User: The target is phosphoribosylglycinamide formyltransferase, an enzyme of purine biosynthesis.

Its sequence: MARLAVLASGSGSNFEAIAESFTRSTHEISCLICDRKDAFAFKRAEKYGITAHYVSYYKRERVEAEKEIASILEENRSDLIALAGFMHLLTHELIDRFPGRIINIHPSLLPEYPGTHGIQESFESGDTELGITIHRIDYGLDTGPVIMQKSFLRSGDETLDEIESQIHELEHQSYPAVLLEILDSI

The starting 70-residue minibinder: MSKKSTPAEQAEKTAFLNALQTEAFLAHSDARNQYVPPDGEQAELEALFDDAPYEMMKALRELRKAVMAL

A model of the two together, with the target as the first chain:
Amino acid sequence: MARLAVLASGSGSNFEAIAESFTRSTHEISCLICDRKDAFAFKRAEKYGITAHYVSYYKRERVEAEKEIASILEENRSDLIALAGFMHLLTHELIDRFPGRIINIHPSLLPEYPGTHGIQESFESGDTELGITIHRIDYGLDTGPVIMQKSFLRSGDETLDEIESQIHELEHQSYPAVLLEILDSI
Amino acid sequence: MSKKSTPAEQAEKTAFLNALQTEAFLAHSDARNQYVPPDGEQAELEALFDDAPYEMMKALRELRKAVMAL
Repeated sequence: MARLAVLASGSGSNFEAIAESFTRSTHEISCLICDRKDAFAFKRAEKYGITAHYVSYYKRERVEAEKEIASILEENRSDLIALAGFMHLLTHELIDRFPGRIINIHPSLLPEYPGTHGIQESFESGDTELGITIHRIDYGLDTGPVIMQKSFLRSGDETLDEIESQIHELEHQSYPAVLLEILDSI
Repeated sequence: MSKKSTPAEQAEKTAFLNALQTEAFLAHSDARNQYVPPDGEQAELEALFDDAPYEMMKALRELRKAVMAL
């Protein structure tokens, strides 16, 4: 039995997919950490009886927010950390405390379109193959070692909203499975 | 026809570009976290700040193409 912490900034749809899959697992979700006080992810945590913590970056030094996050992760005895729509780039203060133990999901086929607009940039590129990347965090913007990629072929008629829906469905199917596999190997 | 970089030179260019991209993103994030918009304009200004990384990444992608061609 291993423990997964989840970091999120918004609605928490990936967090909910993870929480739902973990109900059938021997592994536990140790906590949710979210940087937006009004994020819907908090309501999802409540639904699944998952402890949630608010950690603000607002008017703070990044290092102080990362120290607080690291303390919460340690207090909750978190073995693996999943970023799921977390909008801050992690730095040495947090990464060095959890070497090799921080996983991210990105809505493009990395190394293409890193950053916060991967779906929009993928959509606008005209690429016919779109997808997601699950990878380990290093110190760069979406540059860590790839664990898995999944893709689909667009027909070419889709709106941005339709592509976003296909990406999110692929994320919700893929991310929990990969995280459970990693936890099984710990 | 331009000369091709060696693998070592390509790795150096990639490391430089990745570091530049990372620092640009951190600088934007720090500025965004400290910004307090005027009353009544918060959502509009937050949208502008959230869109700024999109334009920044497009420009960095063009810079990457140019540097990798050297």

What is the site like?

Expert: It is mostly loops. The target offers a basic stretch with Arg36, Lys59 and Arg62, nonpolar surface at Leu89 and Leu141, and a loop carrying Thr116 and His117 that leads to acidic Glu121 and Glu124. The binder meets it with two helices and their connecting loop. Every structure and binding effect here is computed rather than measured.

User: If the starting design acquires Gln34Glu, Tyr35Phe and Asp50Ser, which way does binding move?

Expert: Upward, the prediction says. Near the end of the binder's first helix, Gln34 rests against target Lys59, whereas Glu34 forms a salt bridge with it. Phe35 grazes target Tyr58 as the tyrosine does, and Ser50 keeps a backbone hydrogen bond to target His117. The binder's loop prolines, Pro37 and Pro38, also settle onto target Tyr58, though a few contacts elsewhere lapse. The new charge pair plausibly helps, but no change is isolated. This variant becomes the incumbent, the design that subsequent changes build on.

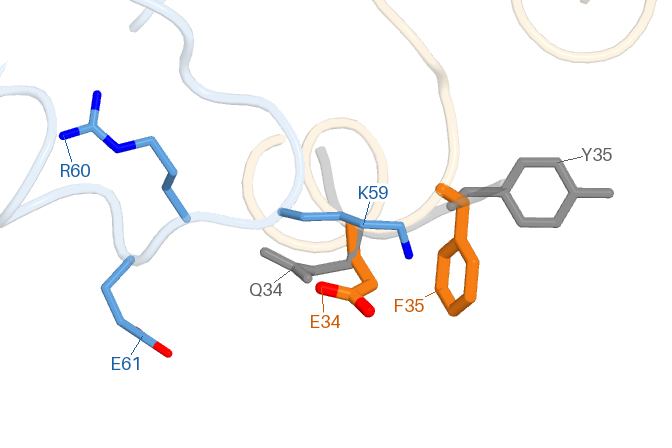
Gln34Glu and Tyr35Phe near target Lys59, Arg60 and Glu61, with old side chains gray, new ones orange and target residues blue. Here and below, any dashes link polar atoms that lie close in one sampled model; the text counts only contacts that most of the models share.

User: Would the Asn33Ile, Phe35Val and Val36Met variant bind better or worse than the incumbent?

Expert: Worse, as modelled. In the first helix, Ile33 keeps the asparagine's backbone bond to target Lys59 and extends its packing from target Tyr57 to Tyr58 and His88. Binder positions 35 and 36 still only brush the target. Glu34 loses its salt bridge, which may outweigh the added packing.

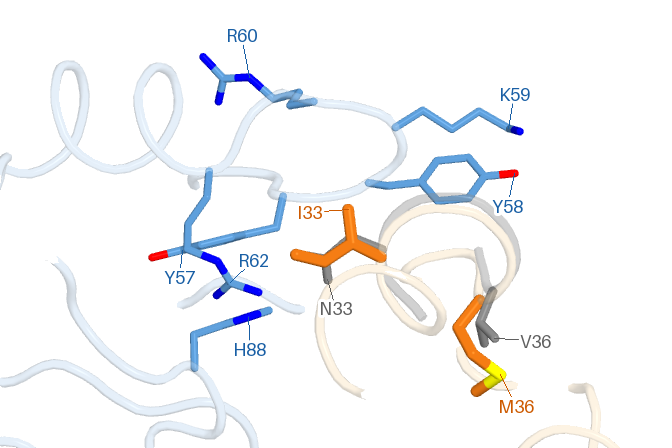
Asn33Ile and Val36Met beside target Tyr57, Tyr58, Lys59 and His88.

User: Evaluate the effect of Glu34Lys, Glu46Asp and Leu48Glu on affinity.

Expert: Predicted affinity decreases. Lys34 cannot pair with target Lys59 as the glutamate does, and in the second helix Asp46 drops the salt bridge that Glu46 makes with target Arg36. Binder position 48 has no lasting contact either way. Losing both charge pairs on this basic surface is the likely cost.

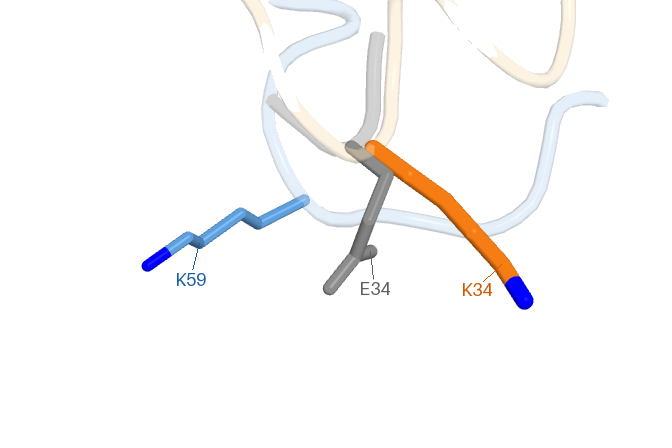
Glu34Lys beside target Lys59.

User: Is the interaction likely to be reinforced by Asn33Phe, Glu46Asp and Tyr54Leu?

Expert: No, it is predicted to be undermined. In the binder's second helix, Tyr54 lies against target His117, Gln120 and Glu121 and hydrogen bonds to Glu124. The smaller leucine reaches neither Gln120 nor Glu124. Phe33 adds contact with target His88, and Asp46 keeps its salt bridge here. The missing ring at 54 or the added bulk at 33 could be responsible.

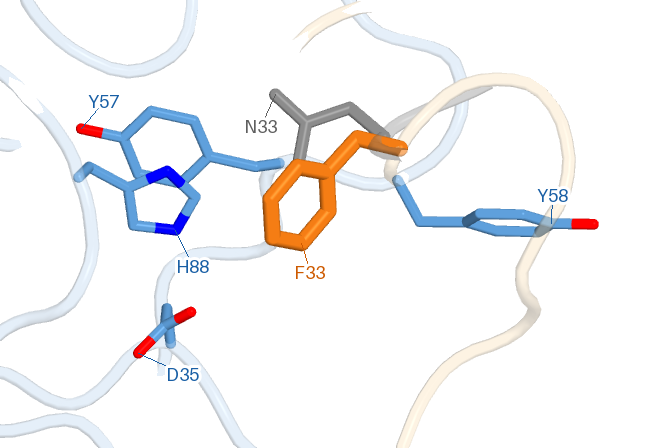
Asn33Phe among target Asp35, Tyr57, Tyr58 and His88.

User: Is binding lost, kept or gained with Thr22Ser, Asn33Tyr and Val36Leu?

Expert: Predicted binding declines sharply. In the incumbent, first-helix Thr22 hydrogen bonds to the backbone of target Leu141, Asn33 sits against target Tyr57, and Val36 skims target Tyr58. The variant cannot be placed reliably on the target, so there are no new contacts to explain the drop.

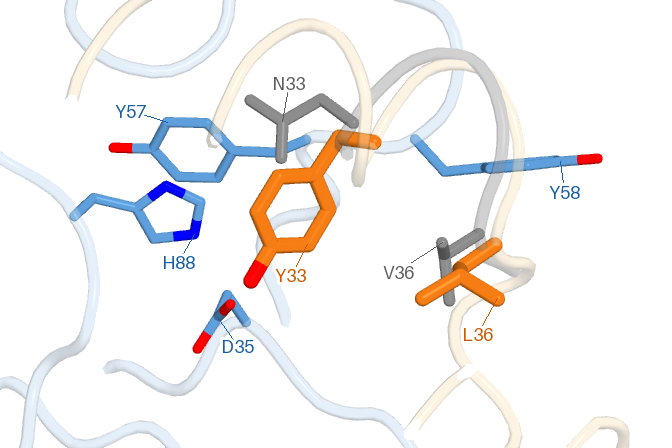
Asn33Tyr and Val36Leu with target Tyr57, Tyr58 and His88.

User: Suppose the incumbent takes on Thr22Ser, Phe25Tyr and Asn33Asp. Where does binding go?

Expert: Downward, by prediction. Ser22 preserves the bond to target Leu141, and Tyr25, a helical turn away, covers target Thr116 and Leu141 as the phenylalanine does. Asp33 keeps the asparagine's contacts and adds a hydrogen bond to target His88. These contacts do not account for the decline.

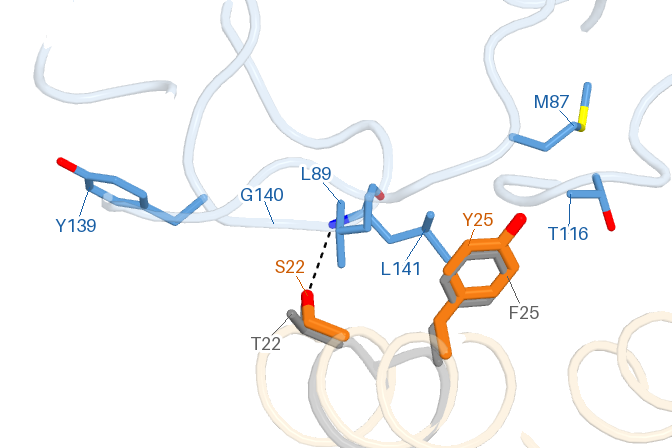
Phe25Tyr and Thr22Ser near target Leu89, Thr116 and Leu141.

User: Does a variant with Thr22Leu, Phe25Tyr and Asn33Asp bind better or worse than the incumbent?

Expert: Far worse, in the prediction. Leu22 touches target Gly140 but lacks the threonine's hydroxyl and its bond to target Leu141. Tyr25 now bonds to the backbone of target Thr116, and Asp33 makes the same contacts as the asparagine. Only position 22 differs from the previous variant, so the steeper fall suggests that a small hydroxyl side chain suits this spot better than leucine.

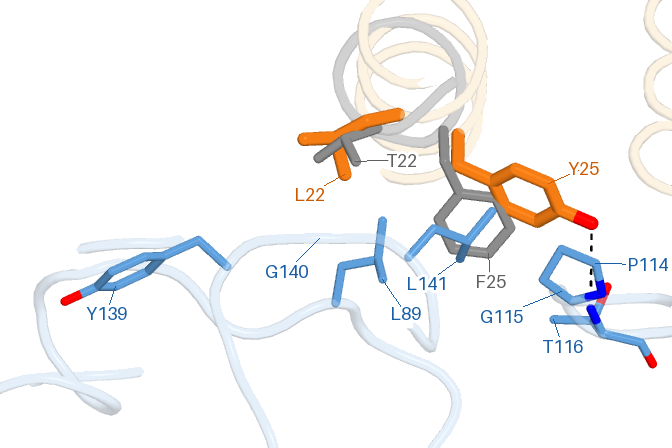
Phe25Tyr and Thr22Leu near target Thr116, Gly140 and Leu141.

User: How do Glu34Phe, Pro38Lys and Arg61Tyr affect affinity?

Expert: Computed affinity falls steeply, and no trustworthy bound arrangement emerges. The changes remove the Glu34 charge that pairs with target Lys59, the proline lying on target Arg36 and Tyr58, and the second-helix arginine that pairs with target Glu121. Any of these could matter.

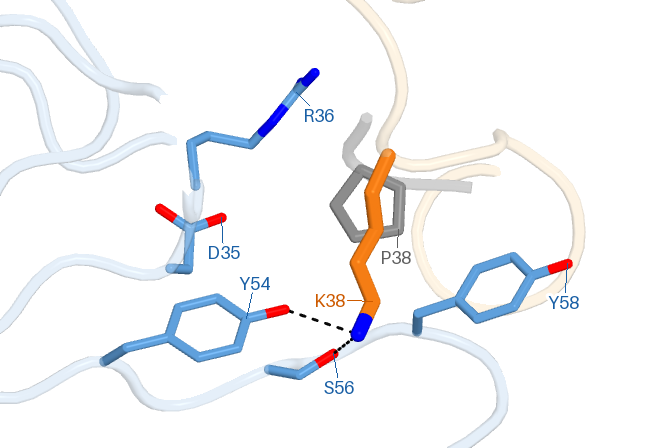
Pro38Lys near target Arg36, Ser56 and Tyr58.

User: Are Asn18Asp, Glu46Asp and Tyr54Phe likely to reinforce the interaction?

Expert: No, it is predicted to stay about the same, and the incumbent stands. Asp18, in the first helix, gives up a marginal contact with target Thr143, while Asp46 still pairs with target Arg36. Phe54 loses the hydrogen bond to target Glu124 but retains the packing on His117, Gln120 and Glu121. The ring therefore seems to matter more than its hydroxyl.

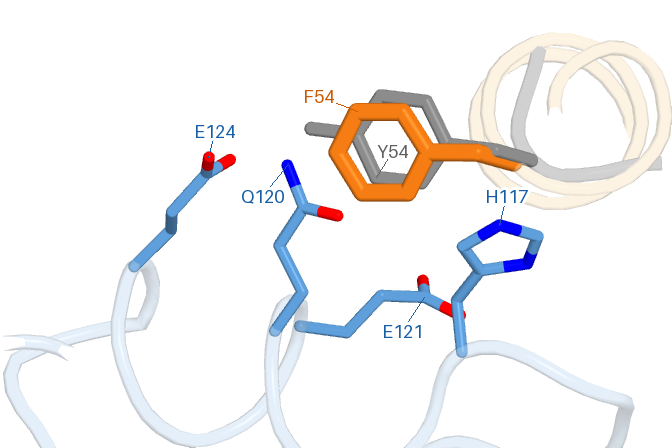
Binder Tyr54Phe against target His117, Gln120, Glu121 and Glu124.

User: With Thr22Leu, Asp30Gln and Glu46Ala, is binding gained, preserved or lost?

Expert: Modelled binding declines greatly. Leu22 trades the bond to target Leu141 for nonpolar packing. First-helix Gln30 lacks the aspartate's salt bridge to target Arg62, and Ala46 lacks the one to target Arg36. The added packing apparently cannot replace these polar links.

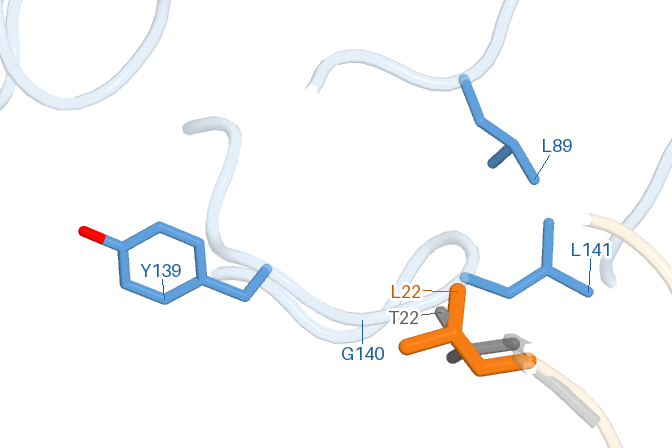
Thr22Leu beside target Leu89, Gly140 and Leu141.

User: If the incumbent acquires Thr22Val, Leu26Lys and Pro37Ile, which direction does binding take?

Expert: Steeply downward, according to the prediction. Valine resembles threonine in shape, yet loses the bond to target Leu141. First-helix Lys26 lies against target Arg62 and Leu89 as the leucine does, but brings a positive charge near an arginine. Ile37 keeps the proline's contact with target Tyr58. The lost hydroxyl and the new charge are both plausible causes.

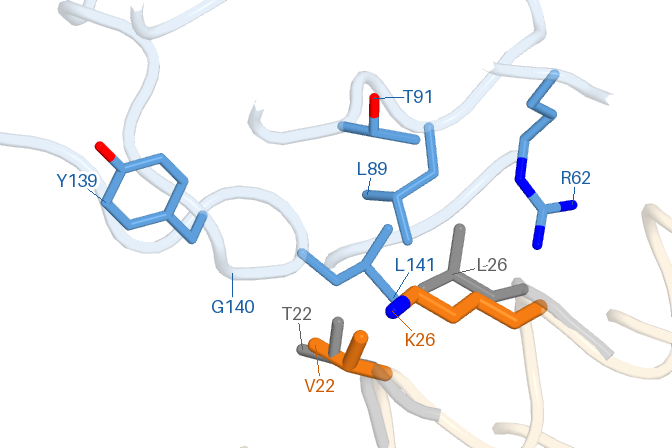
Thr22Val and Leu26Lys with target Arg62, Leu89, Gly140 and Leu141.

User: Would the Leu26Val, Phe35Ala and Glu46Arg variant bind the target more or less tightly than the incumbent?

Expert: Much less tightly, as computed. The shorter Val26 still meets target Arg62 but no longer reaches Leu89, and Ala35 remains peripheral. Arg46 replaces the salt bridge to target Arg36 with neighboring positive charges. Repulsion and thinner packing may both contribute.

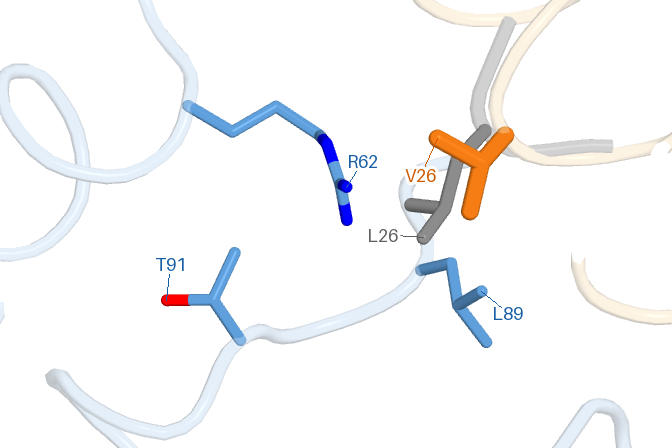
Leu26Val near target Arg62, Leu89 and Thr91.

User: Assess what Phe25Tyr, Ala27Glu and Pro38Asp do to affinity.

Expert: Affinity is expected to decrease. Tyr25 keeps the phenylalanine's contact with target Leu141 but loses Thr116, and binder position 27 stays out of the interface. In the loop, binder Asp38 exchanges the proline's packing on target Tyr58 for hydrogen bonds to target Lys37, Tyr54 and Ser56. Those bonds may not repay the cost of stripping water from a carboxylate, though Tyr25 could also be responsible.

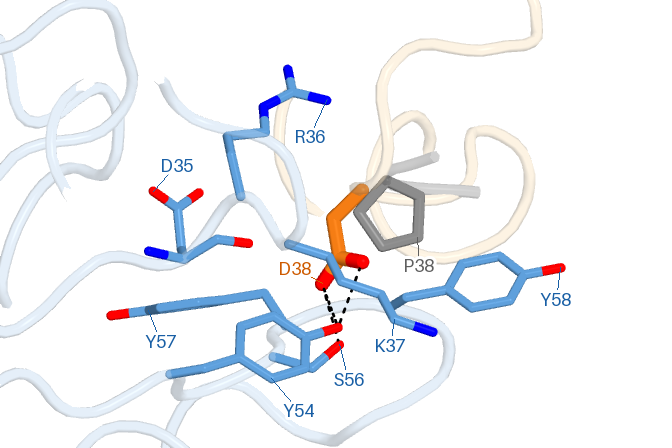
Pro38Asp among target Arg36, Lys37, Tyr54, Ser56 and Tyr58.

User: Is the interaction likely to be strengthened by Gly40Ala, Lys58Asp and Arg61Ile?

Expert: No, it is predicted to be severely weakened, with no dependable placement of the binder. In the incumbent, loop Gly40 and second-helix Lys58 hardly meet the target, while Arg61 rests on target Tyr113 and pairs with Glu121. Removing positive charges and adding an acid near that glutamate is probably unfavorable.

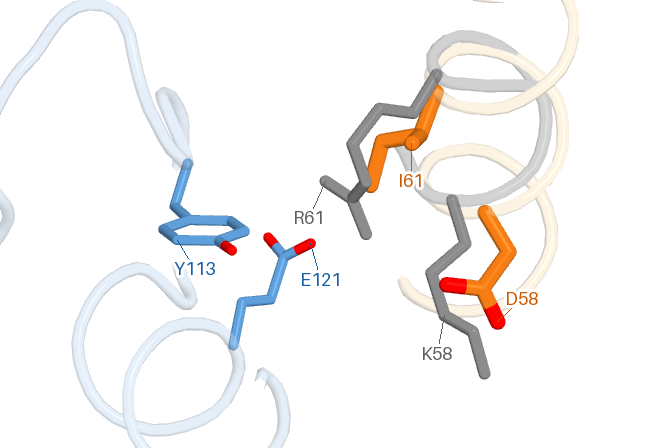
Arg61Ile and Lys58Asp near target Tyr113 and Glu121, with the variant laid onto the earlier design's pose.

User: Is binding lost, kept or gained with Ala15Lys, Ala31Leu and Pro53Glu?

Expert: Predicted binding is gained. Second-helix Pro53 only grazes target Thr116, whereas Glu53 hydrogen bonds to its backbone and side chain and lies against both it and His117. Binder Ser50 also gains a side-chain bond to target His117. A carboxylate appears well matched to this loop's hydrogen-bond donors. First-helix positions 15 and 31 make no steady contact before or after, so Glu53 is the likeliest contributor, though it is not isolated. All three changes enter the new incumbent.

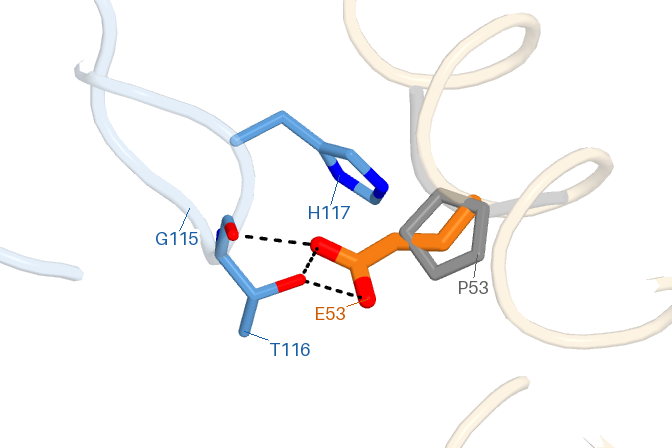
Pro53Glu beside target Gly115, Thr116 and His117.

User: If this incumbent acquires Asn33Arg, Glu53Asp and Tyr54Thr, which way does binding move?

Expert: Far downward, as modelled. Arg33 keeps the asparagine's backbone bond but puts a positive charge close to target Arg62, which loses its contact with binder Leu26. The shorter Asp53 still bonds to target Thr116, though not to its backbone. Thr54 hydrogen bonds to target His117 but gives up the ring's packing. Each could share in the loss.

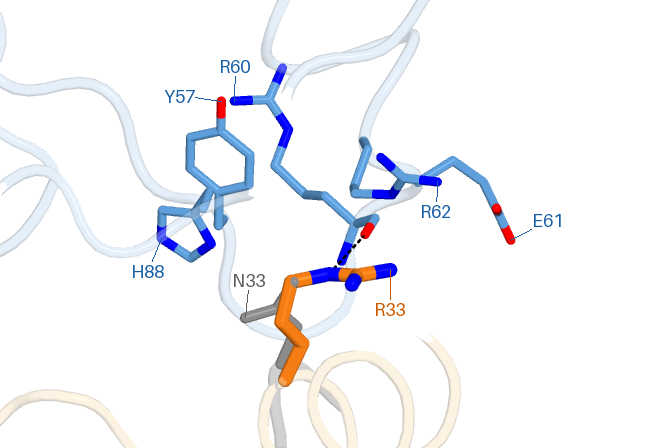
Asn33Arg near target Tyr57, Arg60, Arg62 and His88.

User: Which design is best overall, and what does this target want?

Expert: The best carries Gln34Glu, Tyr35Phe and Asp50Ser together with Ala15Lys, Ala31Leu and Pro53Glu. It is predicted to bind far better than the start, with a confidently modelled interface.

Its sequence: MSKKSTPAEQAEKTKFLNALQTEAFLAHSDLRNEFVPPDGEQAELEALFSDAEYEMMKALRELRKAVMAL

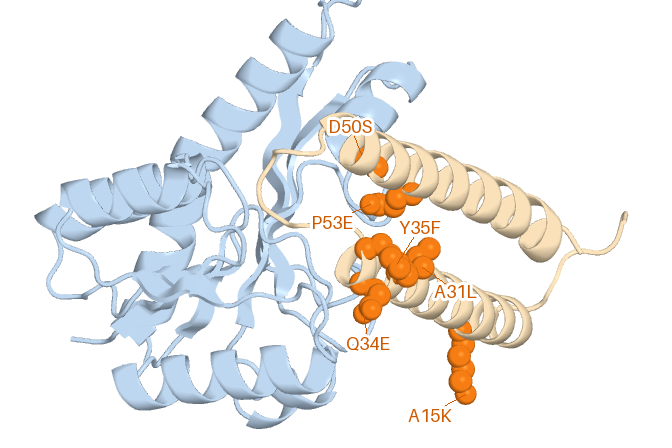
The final complex, with the target pale blue, the binder pale orange and side chains that differ from the start as orange spheres.

Because changes come in groups, the preferences of single positions are inferences. The predictions favor complementary charges: acids at binder positions 30, 34 and 46 facing target Arg62, Lys59 and Arg36, respectively, and binder Arg61 facing target Glu121. They favor the binder's nonpolar Phe25, Leu26 and Met57 over the surface around target Leu89 and Leu141, and an aromatic ring at binder position 54 against target His117. For hydrogen bonds, they favor binder Thr22 at the backbone of target Leu141, and binder Ser50 and Glu53 at the loop bearing target Thr116 and His117.

They disfavor nonpolar replacements for binder Thr22, positive charges beside the target's basic residues, and loss of the ring at 54. Every variant that replaces binder Asn33 or carries Tyr25 is also predicted to bind worse, even when it gains contacts, so the predictions favor keeping asparagine at 33 and phenylalanine at 25.